# Nanobody variants against a Bacteroidota HEPN domain-containing protein

Target sequence: METKVRGLFEEAFQKLEAAGEELCRPEEDVVSFLVCKHSQAAIENFLKGYLLKNNIEPKDYSNISSLYNKCLELNSNFSEIDLSNFTCKSYKPDSRSCTSISKVSGCFDIAGNLNSFLKKEKAFI

Starting nanobody, numbered sequentially along the chain: DVQLVESGGGLVQPGGSLRLSCVASGFIFSRRDMGWVRQAPGKGLEWVSDIYFSGTTTYADSVKGRFAISRDNAKNTLYLQMNRLKPEDTAVYYCARHSFAGFYDPLVSIDIAGQGTQVTVSS

A model of the two together, with the target as the first chain:
């Protein structure tokens, strides 16, 4: 259990770091789809790690919305995380969802806010 | 390329106040979690306070209620307002940037720190 939870959070950290490093490249070099993909993976793994830490099997929740709603049930403070601007929720690449730096920057910001929230809640240890 | 430059330290009497500043360059400041750590003479590093890129703040118990961390993203500047200073606050204070992700122990996630500014609290 603890090893699996740590694995999910460590993957989330790595994906968040990768998204941030991609965004910090010169604008003409930024691959927006990579920011999108990594931000989505970070969010998913943060939420799955939180559920598993609370003894809830994450495989029963197939998307970010369902993962988030279950986390919100467990801890109403999750309402601080605003998913309304999350445009990277698609499991399929979509030229509209993942091609704009402004949209993928929003997805990165959500992933970073979730990381900060979980740190404040002491969820990682 | 990446630089963190602290200023605002000095000698102050117990009960006094100081405001530390840290000017950042070479990275996108507004997207990074930042913090302050300190090192008293002959001791190891001690975490003082963090401010996340979301604006959320956390404090060590020893400074809670006396210190206030803040940031100005337009000026790439991190601040630490230190009030009601005590002799045990005497230390070199370092501005620190955290990796995008962090674990838990805020000292573990520091990837760059500045050269520090001396704060001395004595009569």
């Amino acid at each position: 259990m603890e090893t699996k939870v740590r694995g999910l959070f460590e993957e989330a950290f790595q994906k968040l770091e990768a998204a941030g490093e991609e965004l910090c490249r010169p604008e003409e070099d930024v691959v927006s789809f990579l920011v999108c993909k990594h931000s989505q993976a970070a969010i998913e793994n943060f939420l799955k790690g939180y559920l598993l830490k609370n003894n809830i099997e994450p495989k029963d929740y197939s998307n970010i919305s369902s993962l988030y709603n279950k986390c919100l049930e467990l801890n109403s403070n999750f309402s601080e995380i605003d998913l309304s601007n999350f445009t990277c929720k698609s499991y399929k690449p979509d030229s509209r969802s993942c091609t704009s730096i402004s949209k993928v920057s929003g997805c990165f910001d959500i992933a970073g806010n979730l990381n900060s929230f979980l740190k404040k809640e002491k969820a990682f240890i | 390329d990446v630089q963190l430059v602290e200023s605002g330290g000095g000698l102050v009497q117990p009960g006094g106040s100081l405001r530390l500043s840290c000017v950042a360059s070479g990275f996108i400041f507004s997207r990074r979690d930042m913090g302050w750590v300190r090192q008293a003479p002959g001791k190891g590093l001690e975490w003082v306070s963090d401010i996340y890129f979301s604006g959320t703040t956390t404090y060590a118990d020893s400074v809670k209620g006396r210190f206030a961390i803040s940031r100005d993203n337009a000026k790439n500047t991190l601040y630490l307002q230190m009030n009601r200073l005590k002799p045990e606050d005497t230390a070199v204070y370092y501005c620190a940037r955290h990796s995008f992700a962090g674990f838990y122990d805020p000292l573990v996630s520091i990837d760059i720190a500045g050269q520090g500014t001396q704060v001395t609290v004595s009569s």

All structures and binding outcomes here are predictions from modeled complexes, not measurements.

## Round 1: S30R and A101S

The binder's Ser30 has no steady target contact, while Ala101 rests against target Phe13. Mutating them to arginine and serine gives a predicted loss of affinity. The variant cannot be placed reliably on the target, so contacts offer no explanation. The starting nanobody remains the parent sequence.

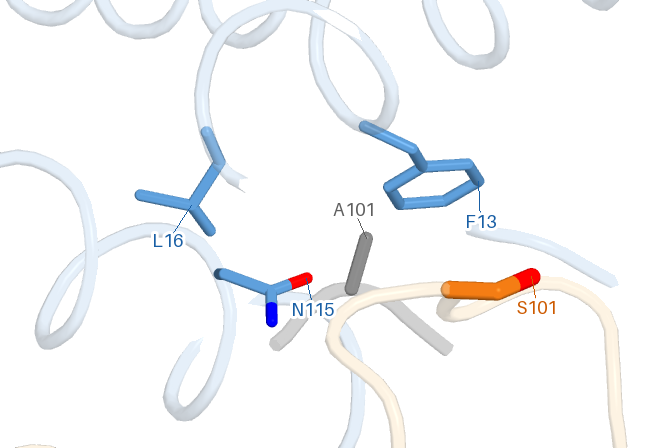
A101S near target Phe13, Leu16 and Asn115, with the old side chain in gray, the new one in orange and target residues in blue. In every panel, a dashed line is a polar contact in that particular model; some don't hold up in repeat predictions, and the text doesn't count them.

## Round 2: Y52Q and F53M

Flexible side chains replace two binder aromatics: Tyr52, which lies against target Ser116 and Lys119, and Phe53, which covers target Asp109, Gly112 and Asn113. Predicted affinity decreases. The binding geometry is uncertain, but removing both rings plausibly costs packing along this helical surface.

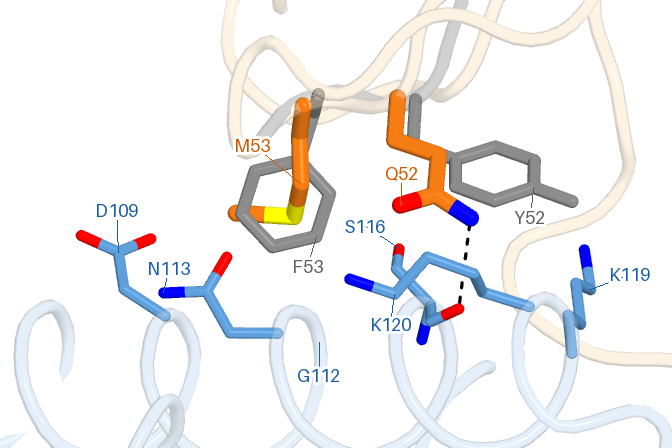
Y52Q and F53M with target Asp109, Gly112, Asn113, Ser116 and Lys119.

## Round 3: R31H and F100Y

Binder Arg31 touches target Phe108 and forms a salt bridge with Asp109. Binder Phe100 contacts target Glu17 and Gly20, with a backbone hydrogen bond to the glutamate. Together, the mutations are expected to enhance affinity greatly, and both enter the parent sequence.

His31 lies against target Leu23 and Phe108, and Tyr100 against target Leu16 and Glu17. Elsewhere, binder Ser54 gains a backbone hydrogen bond to target Ser116, and binder Phe103 reaches target Arg6. The added leucine packing and these other contacts may outweigh the lost polar interactions, though neither mutation can be credited alone.

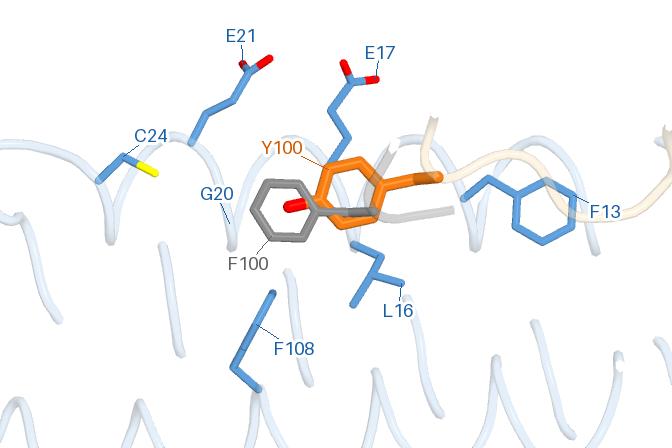
F100Y among target Phe13, Leu16, Glu17, Gly20 and Phe108.

## Round 4: G102T and F103P

Binder Gly102 only grazes target Phe13, Lys119 and Phe124, whereas Phe103 contacts target Met1, Arg6, Glu10, Phe13 and Phe124. Threonine and proline here bring a large predicted loss. No dependable complex emerges; the pair removes a well-connected ring and restricts the backbone, and either could disrupt the loop's fit.

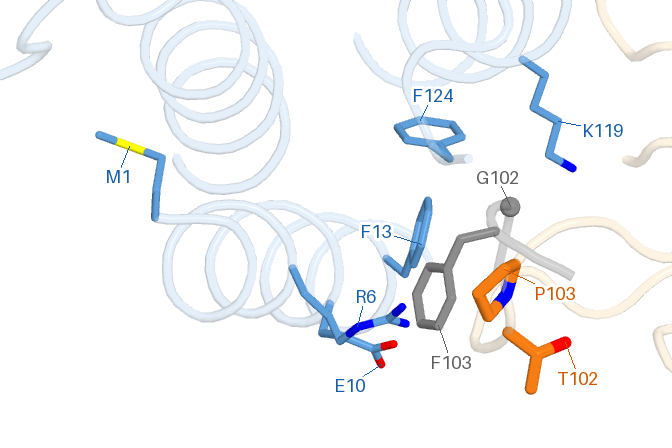
G102T and F103P with target Met1, Arg6, Glu10, Phe13, Lys119 and Phe124.

## Round 5: A101S and V108D

Binder Ala101, against target Phe13, acquires a hydroxyl, and binder Val108, with no stable target contact, becomes acidic. Predicted affinity increases, and both mutations join the parent sequence.

Ser101 only brushes target Phe13, and Asp108 finds no steady partner, so the contacts do not explain the gain. A101S also appears in the predicted loss of round 1, with a different partner mutation and parent, leaving its own effect unresolved.

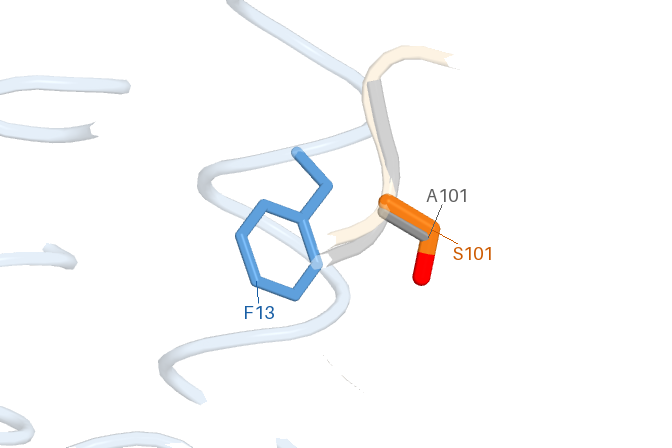
A101S beside target Phe13.

## Round 6: I28M and H31I

Binder Ile28 touches target Leu23 and Cys24, and His31 touches target Leu23 and Phe108. Substituting methionine and isoleucine is expected to reduce affinity. Met28 keeps the same partners, while Ile31 retains target Phe108 but trades Leu23 for Gly20. Shape may matter more than hydrophobicity alone on this patch.

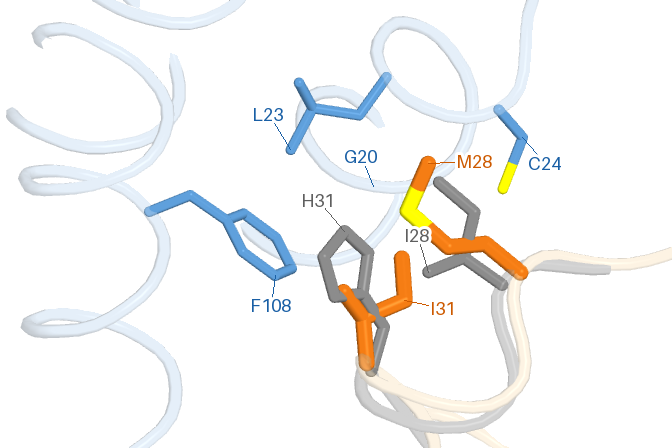
I28M and H31I with target Gly20, Leu23, Cys24 and Phe108.

## Round 7: G102P and Y104R

Proline replaces binder Gly102, which skims target Phe13, Lys119 and Phe124, and arginine replaces binder Tyr104, which has no steady contact in the parent sequence. Predicted affinity falls sharply. Pro102 presses more closely on the same target residues, and Arg104 stays unengaged. The loop may need glycine's backbone freedom, although the added charge could also contribute.

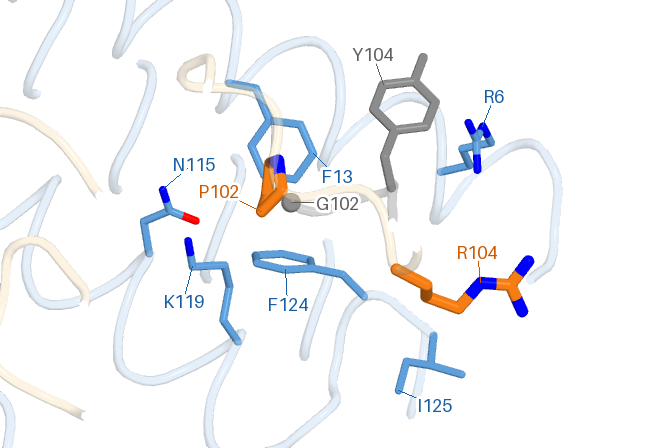
G102P and Y104R with target Arg6, Phe13, Lys119, Phe124 and Ile125.

## Round 8: Y52F and T56I

Both mutations remove a binder hydroxyl: from Tyr52, against target Ser116 and Lys119, and from Thr56, against target Lys120. The result is a large predicted loss.

Phe52 keeps its partners, Ile56 adds target Ser116, and binder Ser54 adds target Asn113, so lost contacts do not account for it. This polar, lysine-bearing surface may prefer at least one of the hydroxyls.

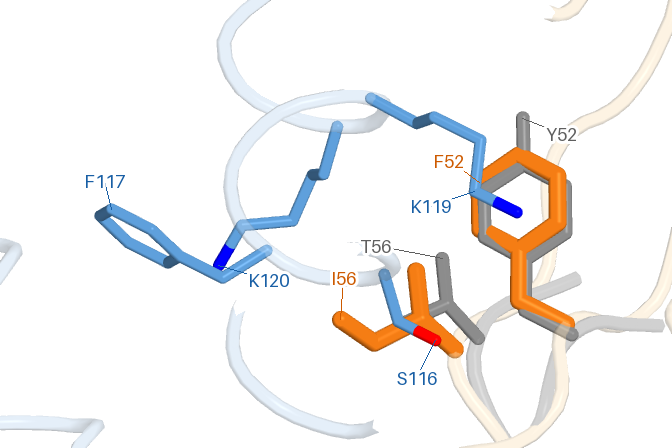
Y52F and T56I with target Ser116, Phe117, Lys119 and Lys120.

## Round 9: Y52E and T56Q

The same binder residues, beside target Ser116, Lys119 and Lys120, become glutamate and glutamine. This pair is expected to reduce affinity greatly, and its placement on the target is uncertain. An acid near lysines looks complementary, but probably cannot replace the packing of the tyrosine ring.

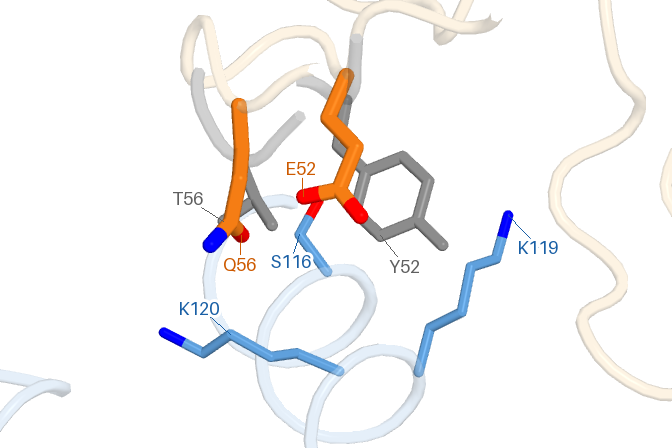
Y52E and T56Q with target Ser116, Lys119 and Lys120.

## Round 10: D33Q and F53T

Binder Asp33 forms a salt bridge with target Lys119, and Phe53 spans target Phe108, Asp109, Gly112 and Asn113. With glutamine and threonine, predicted affinity decreases steeply. The new contacts cannot be assigned reliably, but glutamine lacks the charge for the bridge, and threonine is probably too small to cover the ring's footprint.

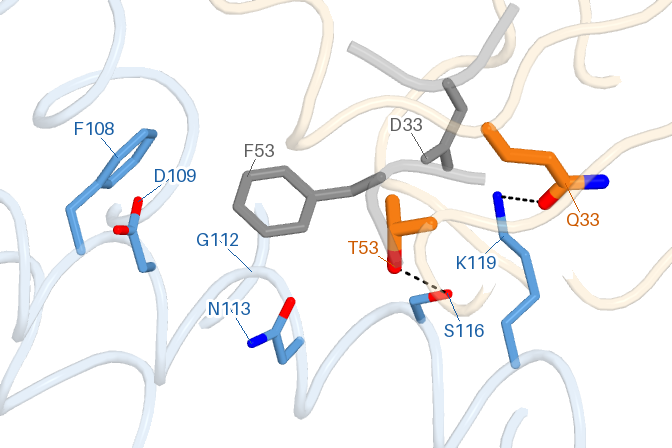
D33Q and F53T with target Phe108, Asp109, Gly112, Asn113 and Lys119.

## Round 11: S54N and G102W

Binder Ser54 makes a backbone hydrogen bond to target Ser116, while Gly102 lightly touches target Phe13, Lys119 and Phe124. Enlarging both produces a predicted loss. Asn54 preserves the bond and adds packing against target Asn113 and Ser116, but Trp102 contacts only target Lys119. The indole may fit poorly beside the target's aromatic rings.

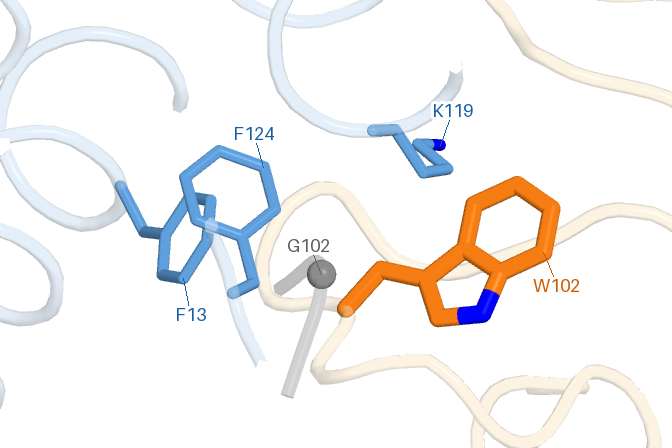
G102W with target Phe13, Lys119 and Phe124.

## Round 12: Y100W and F103Y

Binder Tyr100 sits on target Leu16 and Glu17, and Phe103 among target Arg6, Phe9, Glu10 and Phe13. These aromatic exchanges lower predicted affinity.

Trp100 additionally reaches target Gly20 and Phe108. Tyr103 hydrogen-bonds to target Arg6 and Glu10 but gives up packing against Phe9 and Glu10, and binder Ile28 loses target Leu23. The new bonds may not repay the lost packing and the cost of taking a hydroxyl out of water.

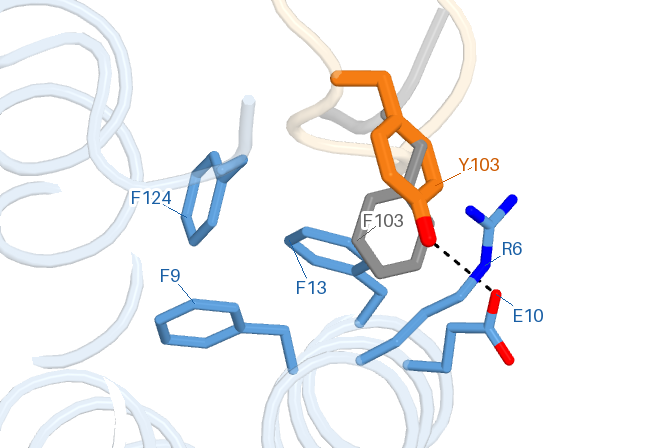
F103Y with target Arg6, Phe9, Glu10, Phe13 and Phe124.

## Round 13: I28F and F53Y

Binder Ile28, on target Leu23 and Cys24, becomes aromatic, while Phe53, over target Phe108, Asp109, Gly112 and Asn113, takes on a hydroxyl. A large predicted loss follows.

Phe28 exchanges target Leu23 for Phe108, and Tyr53 leaves target Phe108 and hydrogen-bonds to the Asp109 backbone. Binder His31 also bonds to target Asp109 and loses Leu23, while binder Ser54 loses its bond to target Ser116. The larger side chains appear to unsettle their neighbors' fit.

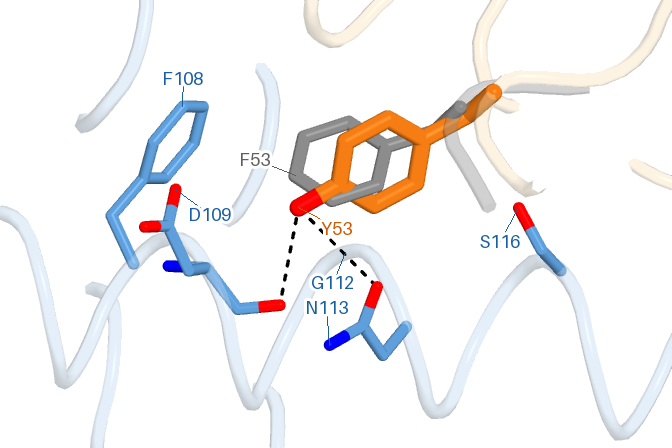
F53Y with target Phe108, Asp109, Gly112, Asn113 and Ser116.

## Round 14: T56Q and F103V

Glutamine replaces binder Thr56 beside target Lys120, and valine replaces Phe103 against target Arg6, Phe9, Glu10 and Phe13. Predicted affinity drops greatly, with no trustworthy binding geometry. Valine probably cannot span the surface the ring covers, though T56Q may share responsibility.

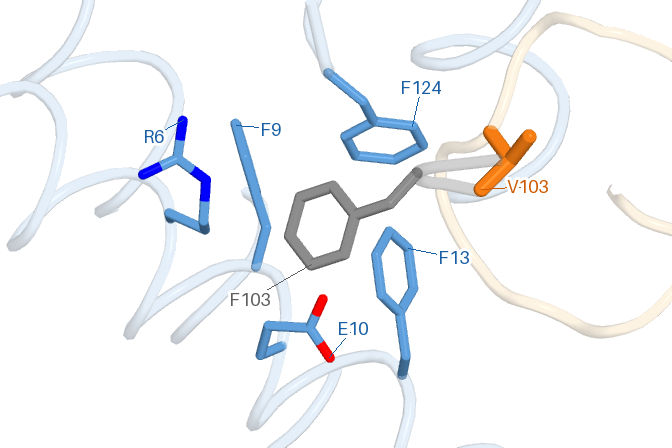
F103V with target Arg6, Phe9, Glu10, Phe13 and Phe124.

## Round 15: F53M and D105G

Binder Phe53 covers target Phe108, Asp109, Gly112 and Asn113, whereas binder Asp105 has no lasting target contact. Methionine and glycine leave predicted affinity about unchanged, and the parent sequence is retained. Met53 keeps these partners except target Asn113, and binder Ser54 loses its bond to target Ser116. A long nonpolar chain seems able to do much of the ring's work.

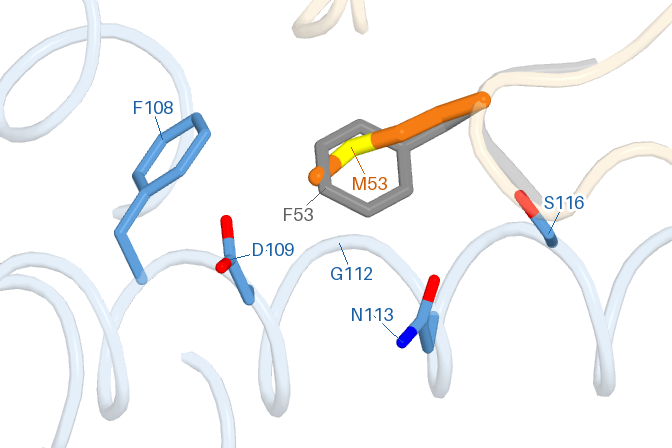
F53M with target Phe108, Asp109, Gly112, Asn113 and Ser116.

## Round 16: T56W and G102F

Aromatics replace binder Thr56, against target Lys120, and Gly102, in faint contact with target Phe13, Lys119 and Phe124. They are expected to reduce affinity strongly.

Trp56 adds target Glu80, Phe102 meets target Phe13, Phe124 and Ile125, and binder Tyr104 also reaches Ile125. However, binder Phe103 loses target Arg6 and Phe9, and the bond from binder Ser54 to target Ser116 disappears. The added bulk likely displaces more useful interactions.

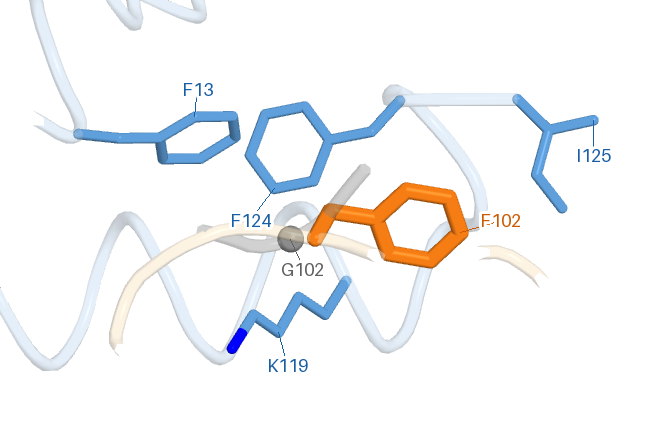
G102F with target Phe13, Lys119, Phe124 and Ile125.

## Round 17: F53M and G102D

Methionine again replaces binder Phe53 over target Phe108, Asp109, Gly112 and Asn113, now with aspartate replacing Gly102 near target Phe13, Lys119 and Phe124. The predicted loss is large.

Met53 makes the same contacts as in round 15, and Asp102 meets target Phe13 and Phe124 without pairing with Lys119. Binder Ile28 loses target Leu23, and binder Ser54 loses its hydrogen bond. Since F53M appears tolerated in round 15, G102D is the likelier cause, perhaps because it puts a charge against nonpolar rings.

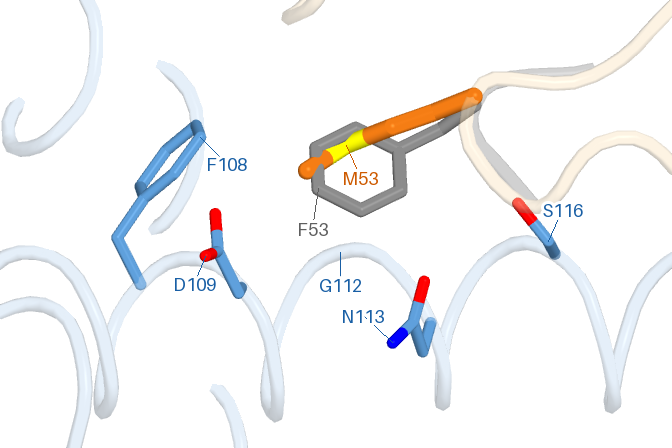
F53M beside target Phe108, Asp109, Gly112, Asn113 and Ser116.

## Round 18: D33Y and S101W

Binder Asp33 pairs with target Lys119, and Ser101 makes glancing contact with target Phe13. With tyrosine and tryptophan in their places, predicted affinity decreases greatly. The complex is too uncertain to read, but loss of the salt bridge and crowding are both plausible causes.

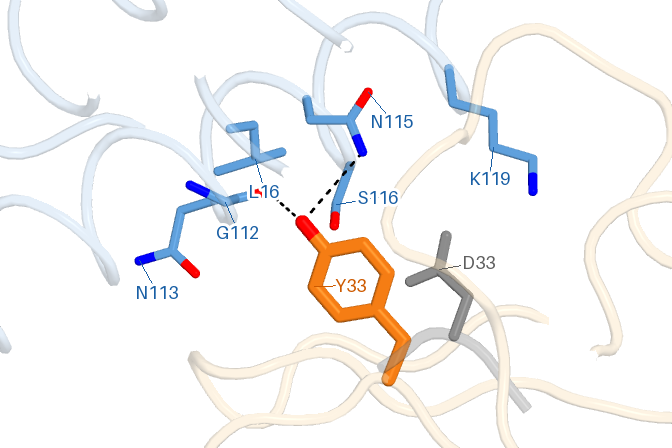
D33Y with target Leu16, Gly112, Asn115, Ser116 and Lys119.

## The design carrying R31H, F100Y, A101S and V108D

The best design is the parent sequence from round 5, with a confidently modeled interface and a large predicted affinity gain over the start.

Final sequence: DVQLVESGGGLVQPGGSLRLSCVASGFIFSHRDMGWVRQAPGKGLEWVSDIYFSGTTTYADSVKGRFAISRDNAKNTLYLQMNRLKPEDTAVYYCARHSYSGFYDPLDSIDIAGQGTQVTVSS

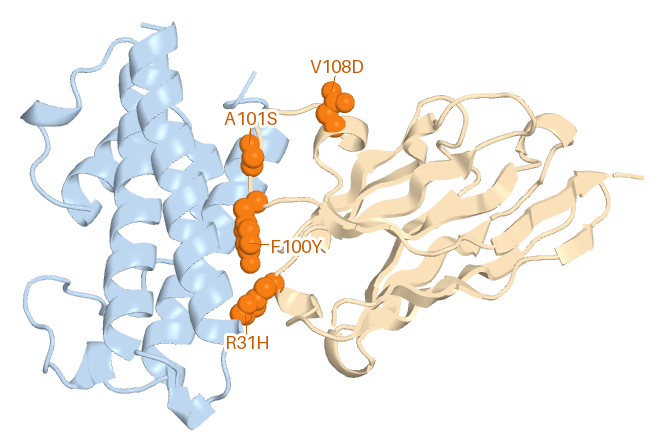
The whole final complex, with the target in pale blue, the binder in pale orange and side chains that differ from the start as orange spheres.

## What the predictions favor

The predictions favor closely fitted, mostly aromatic side chains across the target's helices. Binder Phe103 suits target Arg6, Phe9, Glu10 and Phe13, and Tyr100 suits target Leu16 and Glu17. Binder Ile28 and His31 together cover target Leu23, Cys24 and Phe108. Binder position 53 favors a sizable nonpolar group over target Gly112, with methionine an apparent alternative to phenylalanine.

Around target Ser116, Lys119 and Lys120, the favored binder residues are more polar: acidic Asp33 for the salt bridge, hydroxyl-bearing Tyr52 and Thr56, and Ser54 with its backbone hydrogen bond. Binder Ser101 and Asp108 are favored as a pair, without a clear structural reason.

The predictions argue against replacing binder Gly102, removing the charge at 33 or the rings at 52 and 103, and adding hydroxyls to the rings at 53 and 103. Because every round changes two residues, these single-position preferences remain inferences. Extra bulk and new hydrogen bonds repeatedly accompany lower predicted affinity when they displace packing at target Leu23 or Phe9.